The target is a thioredoxin domain protein from Thermoproteaceae: MKYPVGYVLNSVEELGEAVKSCRAAFVMFFGRTCPYCRAFDPIFRHVGAKYADLANFVKAEVERFAFTASALGVMGTPTTFAFVDGEPAEALPGFAIAPVFEQFVQRNLRSARCG

The starting design is an 87-residue minibinder: MDARLRSIIRKIEEFMGEADPEGYPEARRLFQELRRHLRRGDFERALEVLRRIRREFRSKFSRDRREEVEFFLSFIERRIRRRRRRQ

Backbone model:
């Protein structure tokens, strides 16, 4: 299912739908009181808008997705997690400037084999 | 068995033990059995054990927590089915 860039997930069902979309999905785990998350958000949205036709770019509040974050090994926020073909593939921990985040997006899109 | 799959399985087992300490020894046996079948490449039996684990979780958690765990159980299942296709 397609979600708007920067959509804040409201349930695990939405997480599953976003991740099972074709090719890839990028989930930014964020905290409620997280200055680096606020700084990264415009970068996440800007790069996400460039690739919105190819992948979901969604956000998950770490306090609401605590088990998920823990199971994925998320150690802090922000952390962007790439899902490729419905499976967890790669984490990008921390704040990233736009060129670094874009390279992360591009390499995970290249790995996708969803047909 | 890759490291991410191993980590997810362990986390689910730990979570089940926290939610139901009295039932944990039985749950632990199921997860040990799952890991054993995965190490041996017996993916049919691994899927059977996963179904038993799924039934155990449904009775032990709130709706929201069950859905979160189910998300990861589905991931484990898909990984096992992919590996089975390669046999």
């Amino acid at each position: 299912m397609k979600y708007p860039v920067g959509y804040v997930l409201n349930s695990v069902e939405e997480l599953g739908e976003a991740v099972k979309s074709c090719r890839a999905a990028f989930v930014m785990f964020f905290g409620r009181t997280c200055p680096y998350c606020r700084a990264f958000d415009p970068i996440f949205r800007h790069v996400g808008a460039k690739y919105a036709d190819l992948a979901n770019f969604v956000k998950a509040e770490v306090e609401r997705f605590a088990f998920t974050a823990s199971a994925l090994g998320v150690m802090g926020t922000p952390t962007t997690f790439a899902f490729v073909d419905g499976e967890p593939a790669e984490a990008l921990p921390g704040f990233a400037i736009a060129p670094v985040f874009e390279q992360f997006v591009q390499r995970n899109l290249r790995s996708a084999r969803c047909g | 068995m890759d490291a991410r799959l191993r980590s997810i399985i362990r986390k689910i087992e730990e979570f089940m033990g926290e939610a139901d300490p009295e039932g944990y020894p039985e749950a632990r046996r199921l997860f040990q059995e799952l890991r054993r079948h995965l190490r041996r490449g017996d993916f049919e039996r691994a899927l059977e054990v996963l179904r038993r684990i799924r039934r155990e979780f449904r009775s032990k958690f709130s709706r929201d927590r069950r859905e979160e765990v189910e998300f990861f159980l589905s991931f484990i299942e898909r990984r096992i089915r992919r590996r089975r296709r390669r046999q």

All structures and binding effects here are predictions from modelled interfaces, not measurements.

Q: Lys11, in the binder's first helix, rests against the target's Ser70 and Ala71. If we changed lysine 11 to arginine, would binding suffer?

A: No, it is predicted to hold steady. Arginine keeps both contacts and adds a hydrogen bond to Ser70, which apparently buys little. The starting design remains the incumbent, the best so far and the basis for the next trial.

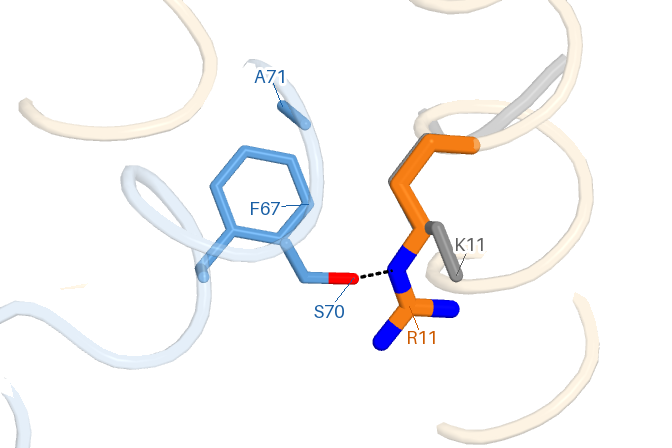
Lysine 11 (gray) to arginine (orange), with the target's Phe67, Ser70 and Ala71 in blue. Only one of the repeated predictions is pictured each time, with dashes for its possible hydrogen bonds; a bond that most other predictions lack is treated as absent in the text.

Q: Arg82, in the binder's fourth helix, forms a salt bridge with the target's Glu87. Would you estimate that arginine 82 to lysine improves, impairs or maintains binding?

A: It likely maintains predicted binding, and the incumbent stays. Lysine keeps the charge but makes no lasting contact, suggesting that this bridge is dispensable.

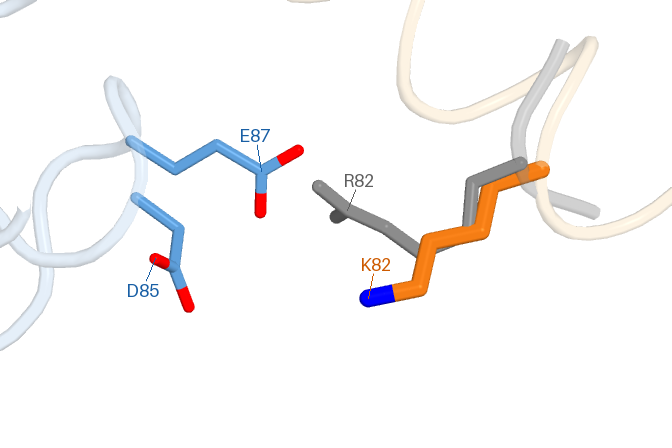
Arginine 82 to lysine, with the target's Asp85 and Glu87.

Q: Ser7, in the binder's first helix, only grazes the target's Ala71. How does predicted affinity change with serine 7 to phenylalanine?

A: Predicted affinity rises, and this becomes the incumbent. The ring lies against the target's Ala71 and Gly73, probably covering surface that serine is too small to reach. Elsewhere, the binder's Arg78 gains a salt bridge to the target's Glu87.

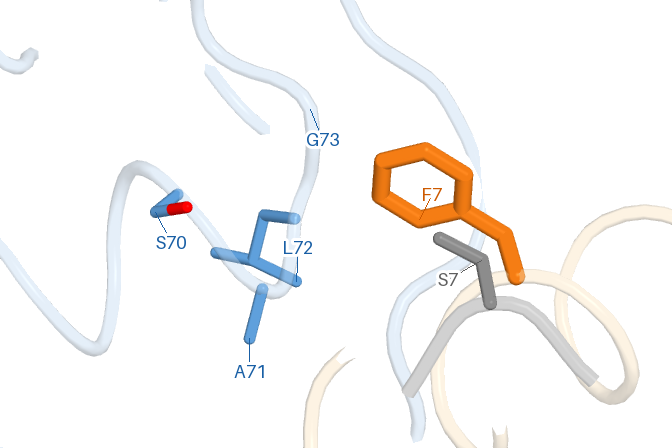
Serine 7 to phenylalanine, with the target's Ser70 through Gly73.

Q: Arg4, in the same helix, lies against the target's Phe81 and Pro88 and hydrogen-bonds to the backbone of Ala89. Is binding preserved in the arginine 4 to tyrosine variant?

A: No, predicted binding is reduced, so Arg4 stays. Tyrosine touches the target's Phe81, Ala89 and Glu90 but gives up Pro88 and the backbone hydrogen bond, and several fourth-helix contacts shift. A rigid ring seems a poor replacement for a flexible chain with a hydrogen-bonding tip.

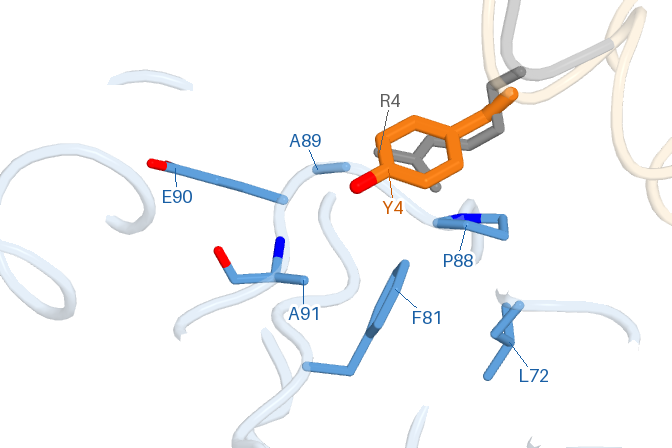
Arginine 4 to tyrosine, with target residues including Phe81, Pro88, Ala89 and Glu90.

Q: The binder's Phe7 covers the target's Ala71 and Gly73. If we changed phenylalanine 7 to methionine, would binding suffer?

A: Yes, it is predicted to suffer, and we keep Phe7. Methionine reaches Gly73 but loses Ala71. Both side chains are hydrophobic, so the broad, flat shape of the ring may be what matters.

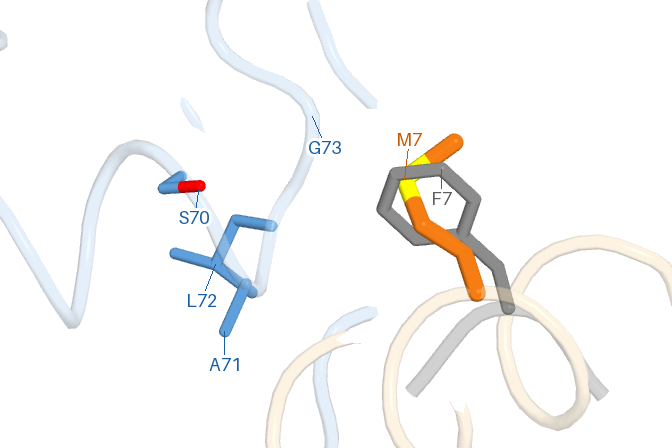
Phenylalanine 7 to methionine, with the target's Ser70 through Gly73.

Q: Arg78, in the binder's fourth helix, hydrogen-bonds to the backbone of the target's Gly86 and pairs with Glu87. Does arginine 78 to asparagine improve, impair or maintain binding?

A: It likely maintains modelled binding, leaving the incumbent in place. The shorter asparagine loses both interactions and merely brushes Glu87. Perhaps they are worth little because water competes for the same polar groups.

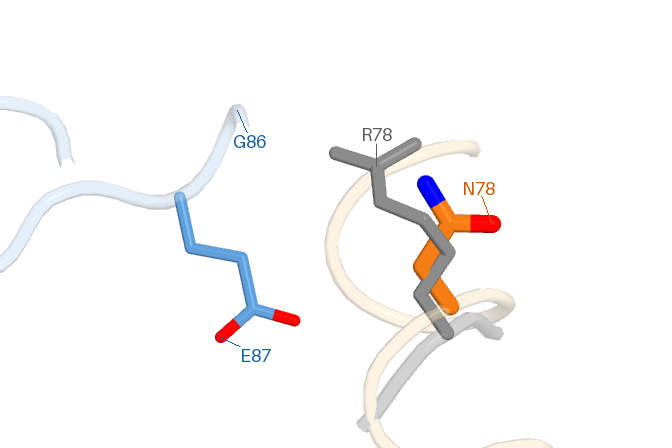
Arginine 78 to asparagine, with the target's Gly86 and Glu87.

Q: One helical turn away, the binder's Phe75 presses against the target's Glu87 and Pro88. What happens to predicted affinity with phenylalanine 75 to asparagine?

A: Predicted affinity falls, and the substitution is dropped. Asparagine only skims the target's Gly86, Glu87 and Pro88. The binder's Arg79 gains contact with Glu87, while Arg78 loses its bridge. The likely cost is the loss of nonpolar cover over this target strand.

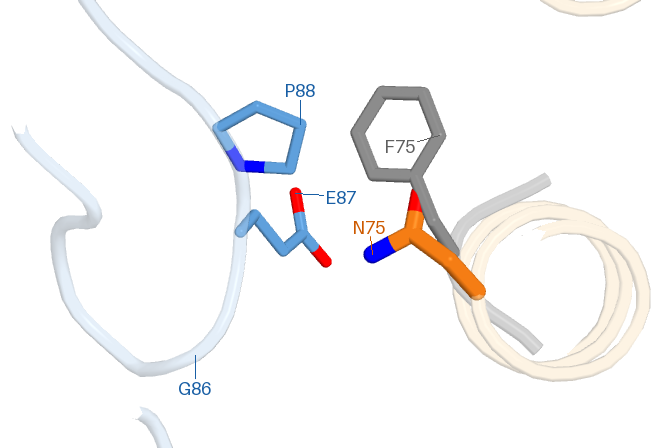
Phenylalanine 75 to asparagine, with the target's Gly86, Glu87 and Pro88.

Q: Return to the binder's Phe7, lying over the target's Ala71 and Gly73. Is binding preserved with phenylalanine 7 to aspartate?

A: No, computed binding is reduced, and Phe7 stays. Aspartate finds no stable contact, plausibly because a short, charged side chain prefers water to this uncharged patch. The binder's Phe71 also loses touch with the target's Phe83, and the bridge from Arg78 to the target's Glu87 disappears.

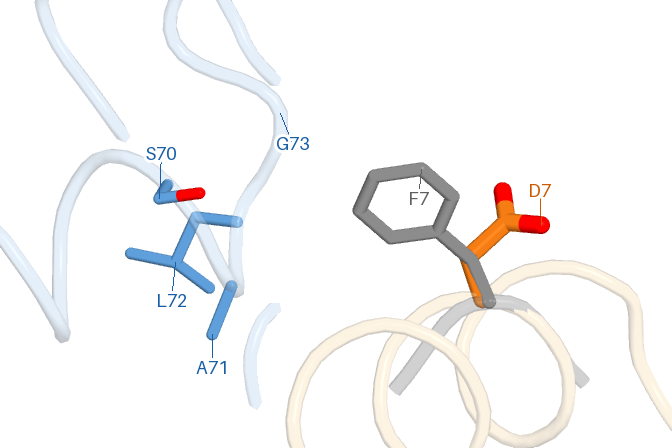
Phenylalanine 7 to aspartate, with the target's Ser70 through Gly73.

Q: Phe61 sits in a binder loop and has no persistent contact with the target. If we changed phenylalanine 61 to leucine, would binding suffer?

A: No, it is actually predicted to improve, and Leu61 joins the incumbent. Leucine does not engage the target either. Meanwhile, the binder's Lys11 loses a hydrogen bond it had acquired to the target's Ser70, and Arg78 loses its bridge to the target's Glu87. The contacts do not explain this gain.

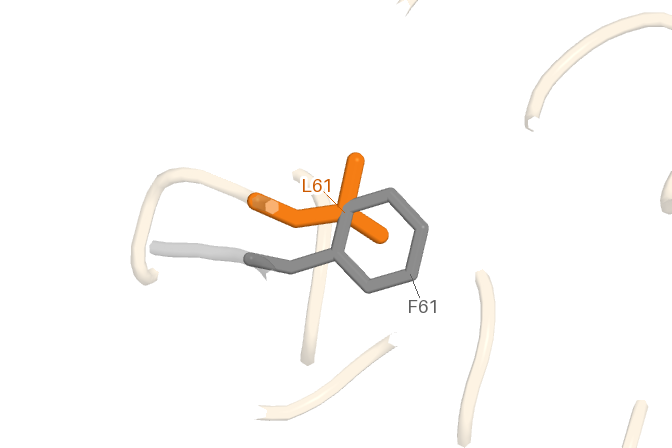
Phenylalanine 61 to leucine, with no target residue near enough to show.

Q: The binder's Phe75 still sits against the target's Glu87 and Pro88. Would you expect phenylalanine 75 to isoleucine to improve, impair or maintain binding?

A: It likely improves predicted binding, and Ile75 is carried forward. Isoleucine touches the same residues. Taken with the asparagine trial, this suggests that the site needs a hydrophobic side chain, and that a compact, branched one fits better than a ring.

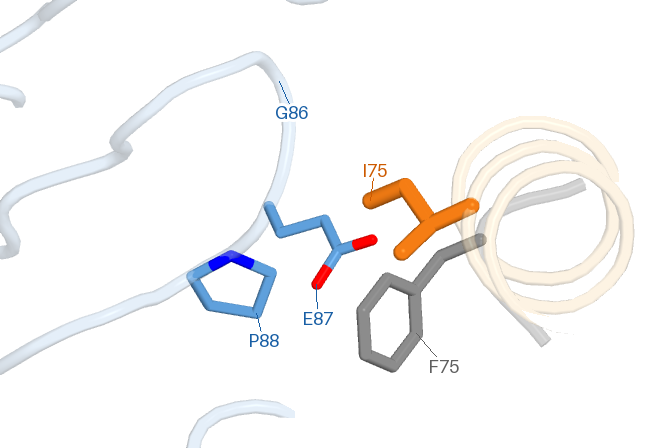
Phenylalanine 75 to isoleucine, with the target's Gly86, Glu87 and Pro88.

Q: Val69, in the binder's fourth helix, leans on the target's Phe67. How does predicted affinity respond to valine 69 to alanine?

A: Predicted affinity falls, so Val69 remains. Alanine hardly reaches Phe67. Trimming away valine's branches probably leaves a gap beside the target's ring.

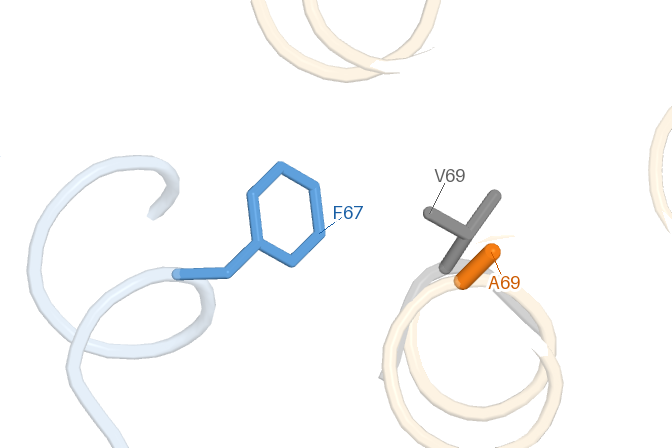
Valine 69 to alanine, with the target's Phe67.

Q: The binder's Phe15 meets that same target Phe67 from the first helix. Is binding preserved in the phenylalanine 15 to leucine variant?

A: It is preserved and improved in the prediction, giving a new incumbent. Leucine keeps the contact, and the binder's Lys11 now reaches Phe67 too. A smaller side chain that remains hydrophobic may let its neighbours settle around the target's ring.

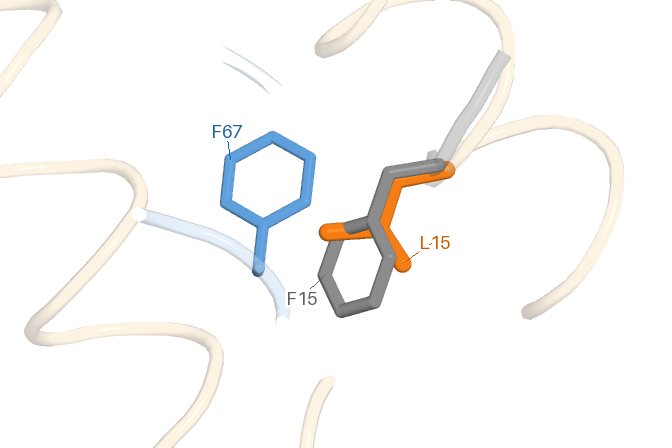
Phenylalanine 15 to leucine, with the target's Phe67.

Q: Asp64, early in the binder's fourth helix, has no regular partner on the target. If we changed aspartate 64 to serine, would binding suffer?

A: No, it is expected to hold steady, and the incumbent is unchanged. Serine finds no partner either, so the charge here seems to matter little to the interface.

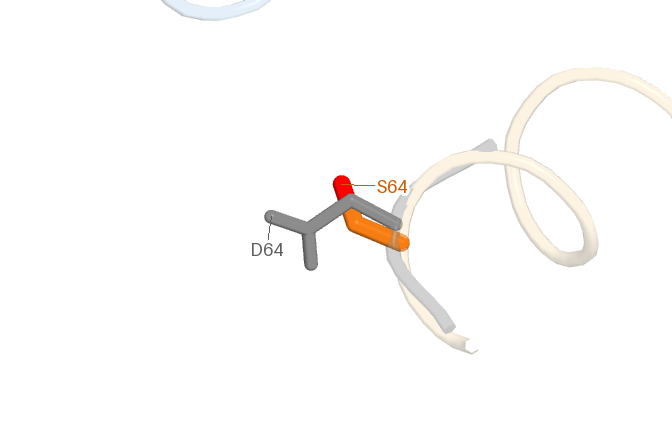
Aspartate 64 to serine, with no target residue near enough to show.

Q: In the present incumbent, the binder's Arg82 still pairs with the target's Glu87. In this setting, does arginine 82 to lysine improve, impair or maintain binding?

A: It likely maintains computed binding, and Arg82 stays. Lysine again fails to hold the contact, strengthening the inference that this salt bridge contributes little.

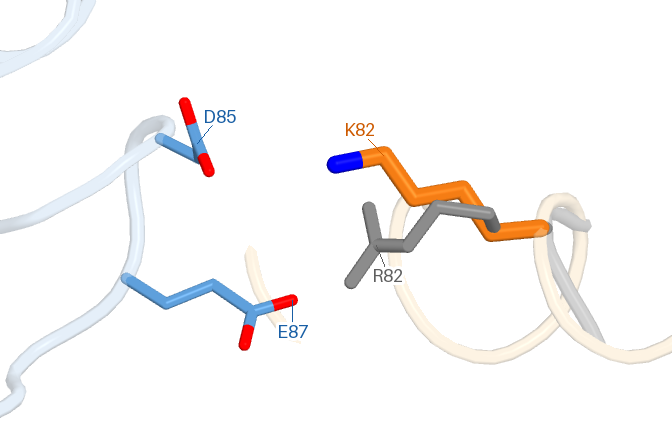
Arginine 82 to lysine, with the target's Asp85 and Glu87.

Q: Arg65, in the binder's fourth helix, lightly brushes the target's Ala66 and Phe67. What does arginine 65 to tyrosine do to predicted affinity?

A: Predicted affinity holds steady, so the substitution is not adopted. Tyrosine makes fuller contact with Phe67, but other binder residues already surround that ring, perhaps leaving little to gain.

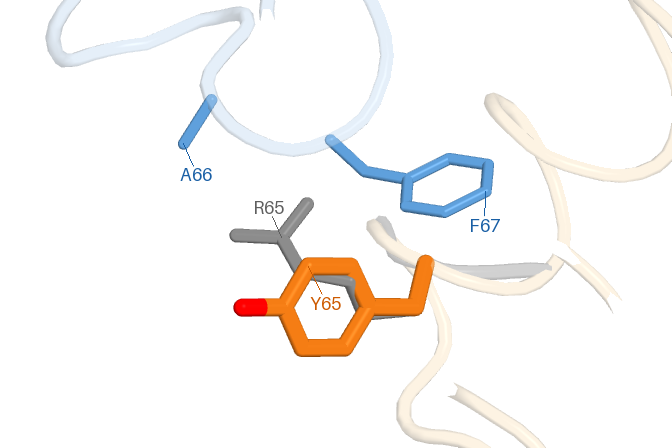
Arginine 65 to tyrosine, with the target's Ala66 and Phe67.

Q: The binder's Arg4 still touches the target's Phe81 and Pro88 and hydrogen-bonds to the Ala89 backbone. Is binding preserved with arginine 4 to glutamine?

A: No, predicted binding is greatly reduced, and Arg4 is retained. Glutamine keeps only Pro88. Farther off, the binder's Ile12 loses the target's Phe67, and the binder's Glu68 loses both its contact with the target's Phe65 and its hydrogen bond to the Phe67 backbone. Tyrosine and glutamine each forfeit the Ala89 hydrogen bond, but glutamine also loses Phe81, which may help explain the size of this fall.

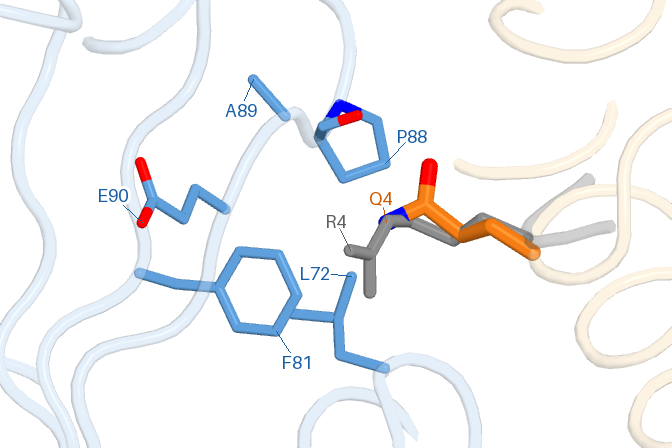
Arginine 4 to glutamine, with target residues including Phe81, Pro88 and Ala89.

The best design overall combines serine 7 to phenylalanine, phenylalanine 15 to leucine, phenylalanine 61 to leucine and phenylalanine 75 to isoleucine. It is predicted to bind far better than the starting design, and its interface is modelled with confidence.

Its sequence is: MDARLRFIIRKIEELMGEADPEGYPEARRLFQELRRHLRRGDFERALEVLRRIRREFRSKLSRDRREEVEFFLSIIERRIRRRRRRQ

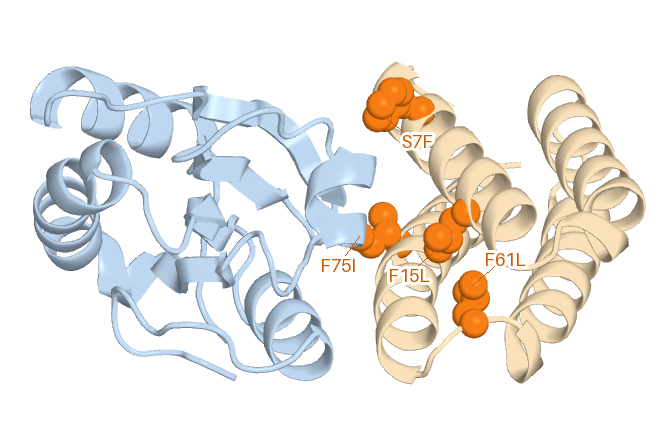
The final complex, with the target pale blue, the binder pale orange and the side chains that differ from the start as orange spheres.

So what does this target want from a binder? The predictions favor well-fitted hydrophobic side chains on the binder's first and fourth helices. They prefer an aromatic ring at position 7 over the target's Ala71, leucine at 15 and valine at 69 around the target's Phe67, and isoleucine at 75 against the target's Glu87 and Pro88. At position 4 they favor arginine, which both lies along the target's Phe81 and Pro88 and reaches the Ala89 backbone. They also favor leucine at loop position 61, for reasons the contacts leave open.

The modelled interface further rests on binder residues that no trial tests. Phe71 sits among the target's Val12, Leu15, Gly16, Val19 and Phe83. Phe72 covers the target's Phe67, Thr68, Ala71 and Leu72, and Glu68 hydrogen-bonds to the target's Phe67 backbone and to Thr68.

The predictions are largely indifferent to the substitutions tried at binder positions 11, 64, 65, 78 and 82, even where a hydrogen bond appears or a salt bridge vanishes. They advise against short polar or charged side chains at 7 and 75, methionine at 7, shrinking Val69, and replacing Arg4 with tyrosine or, above all, glutamine.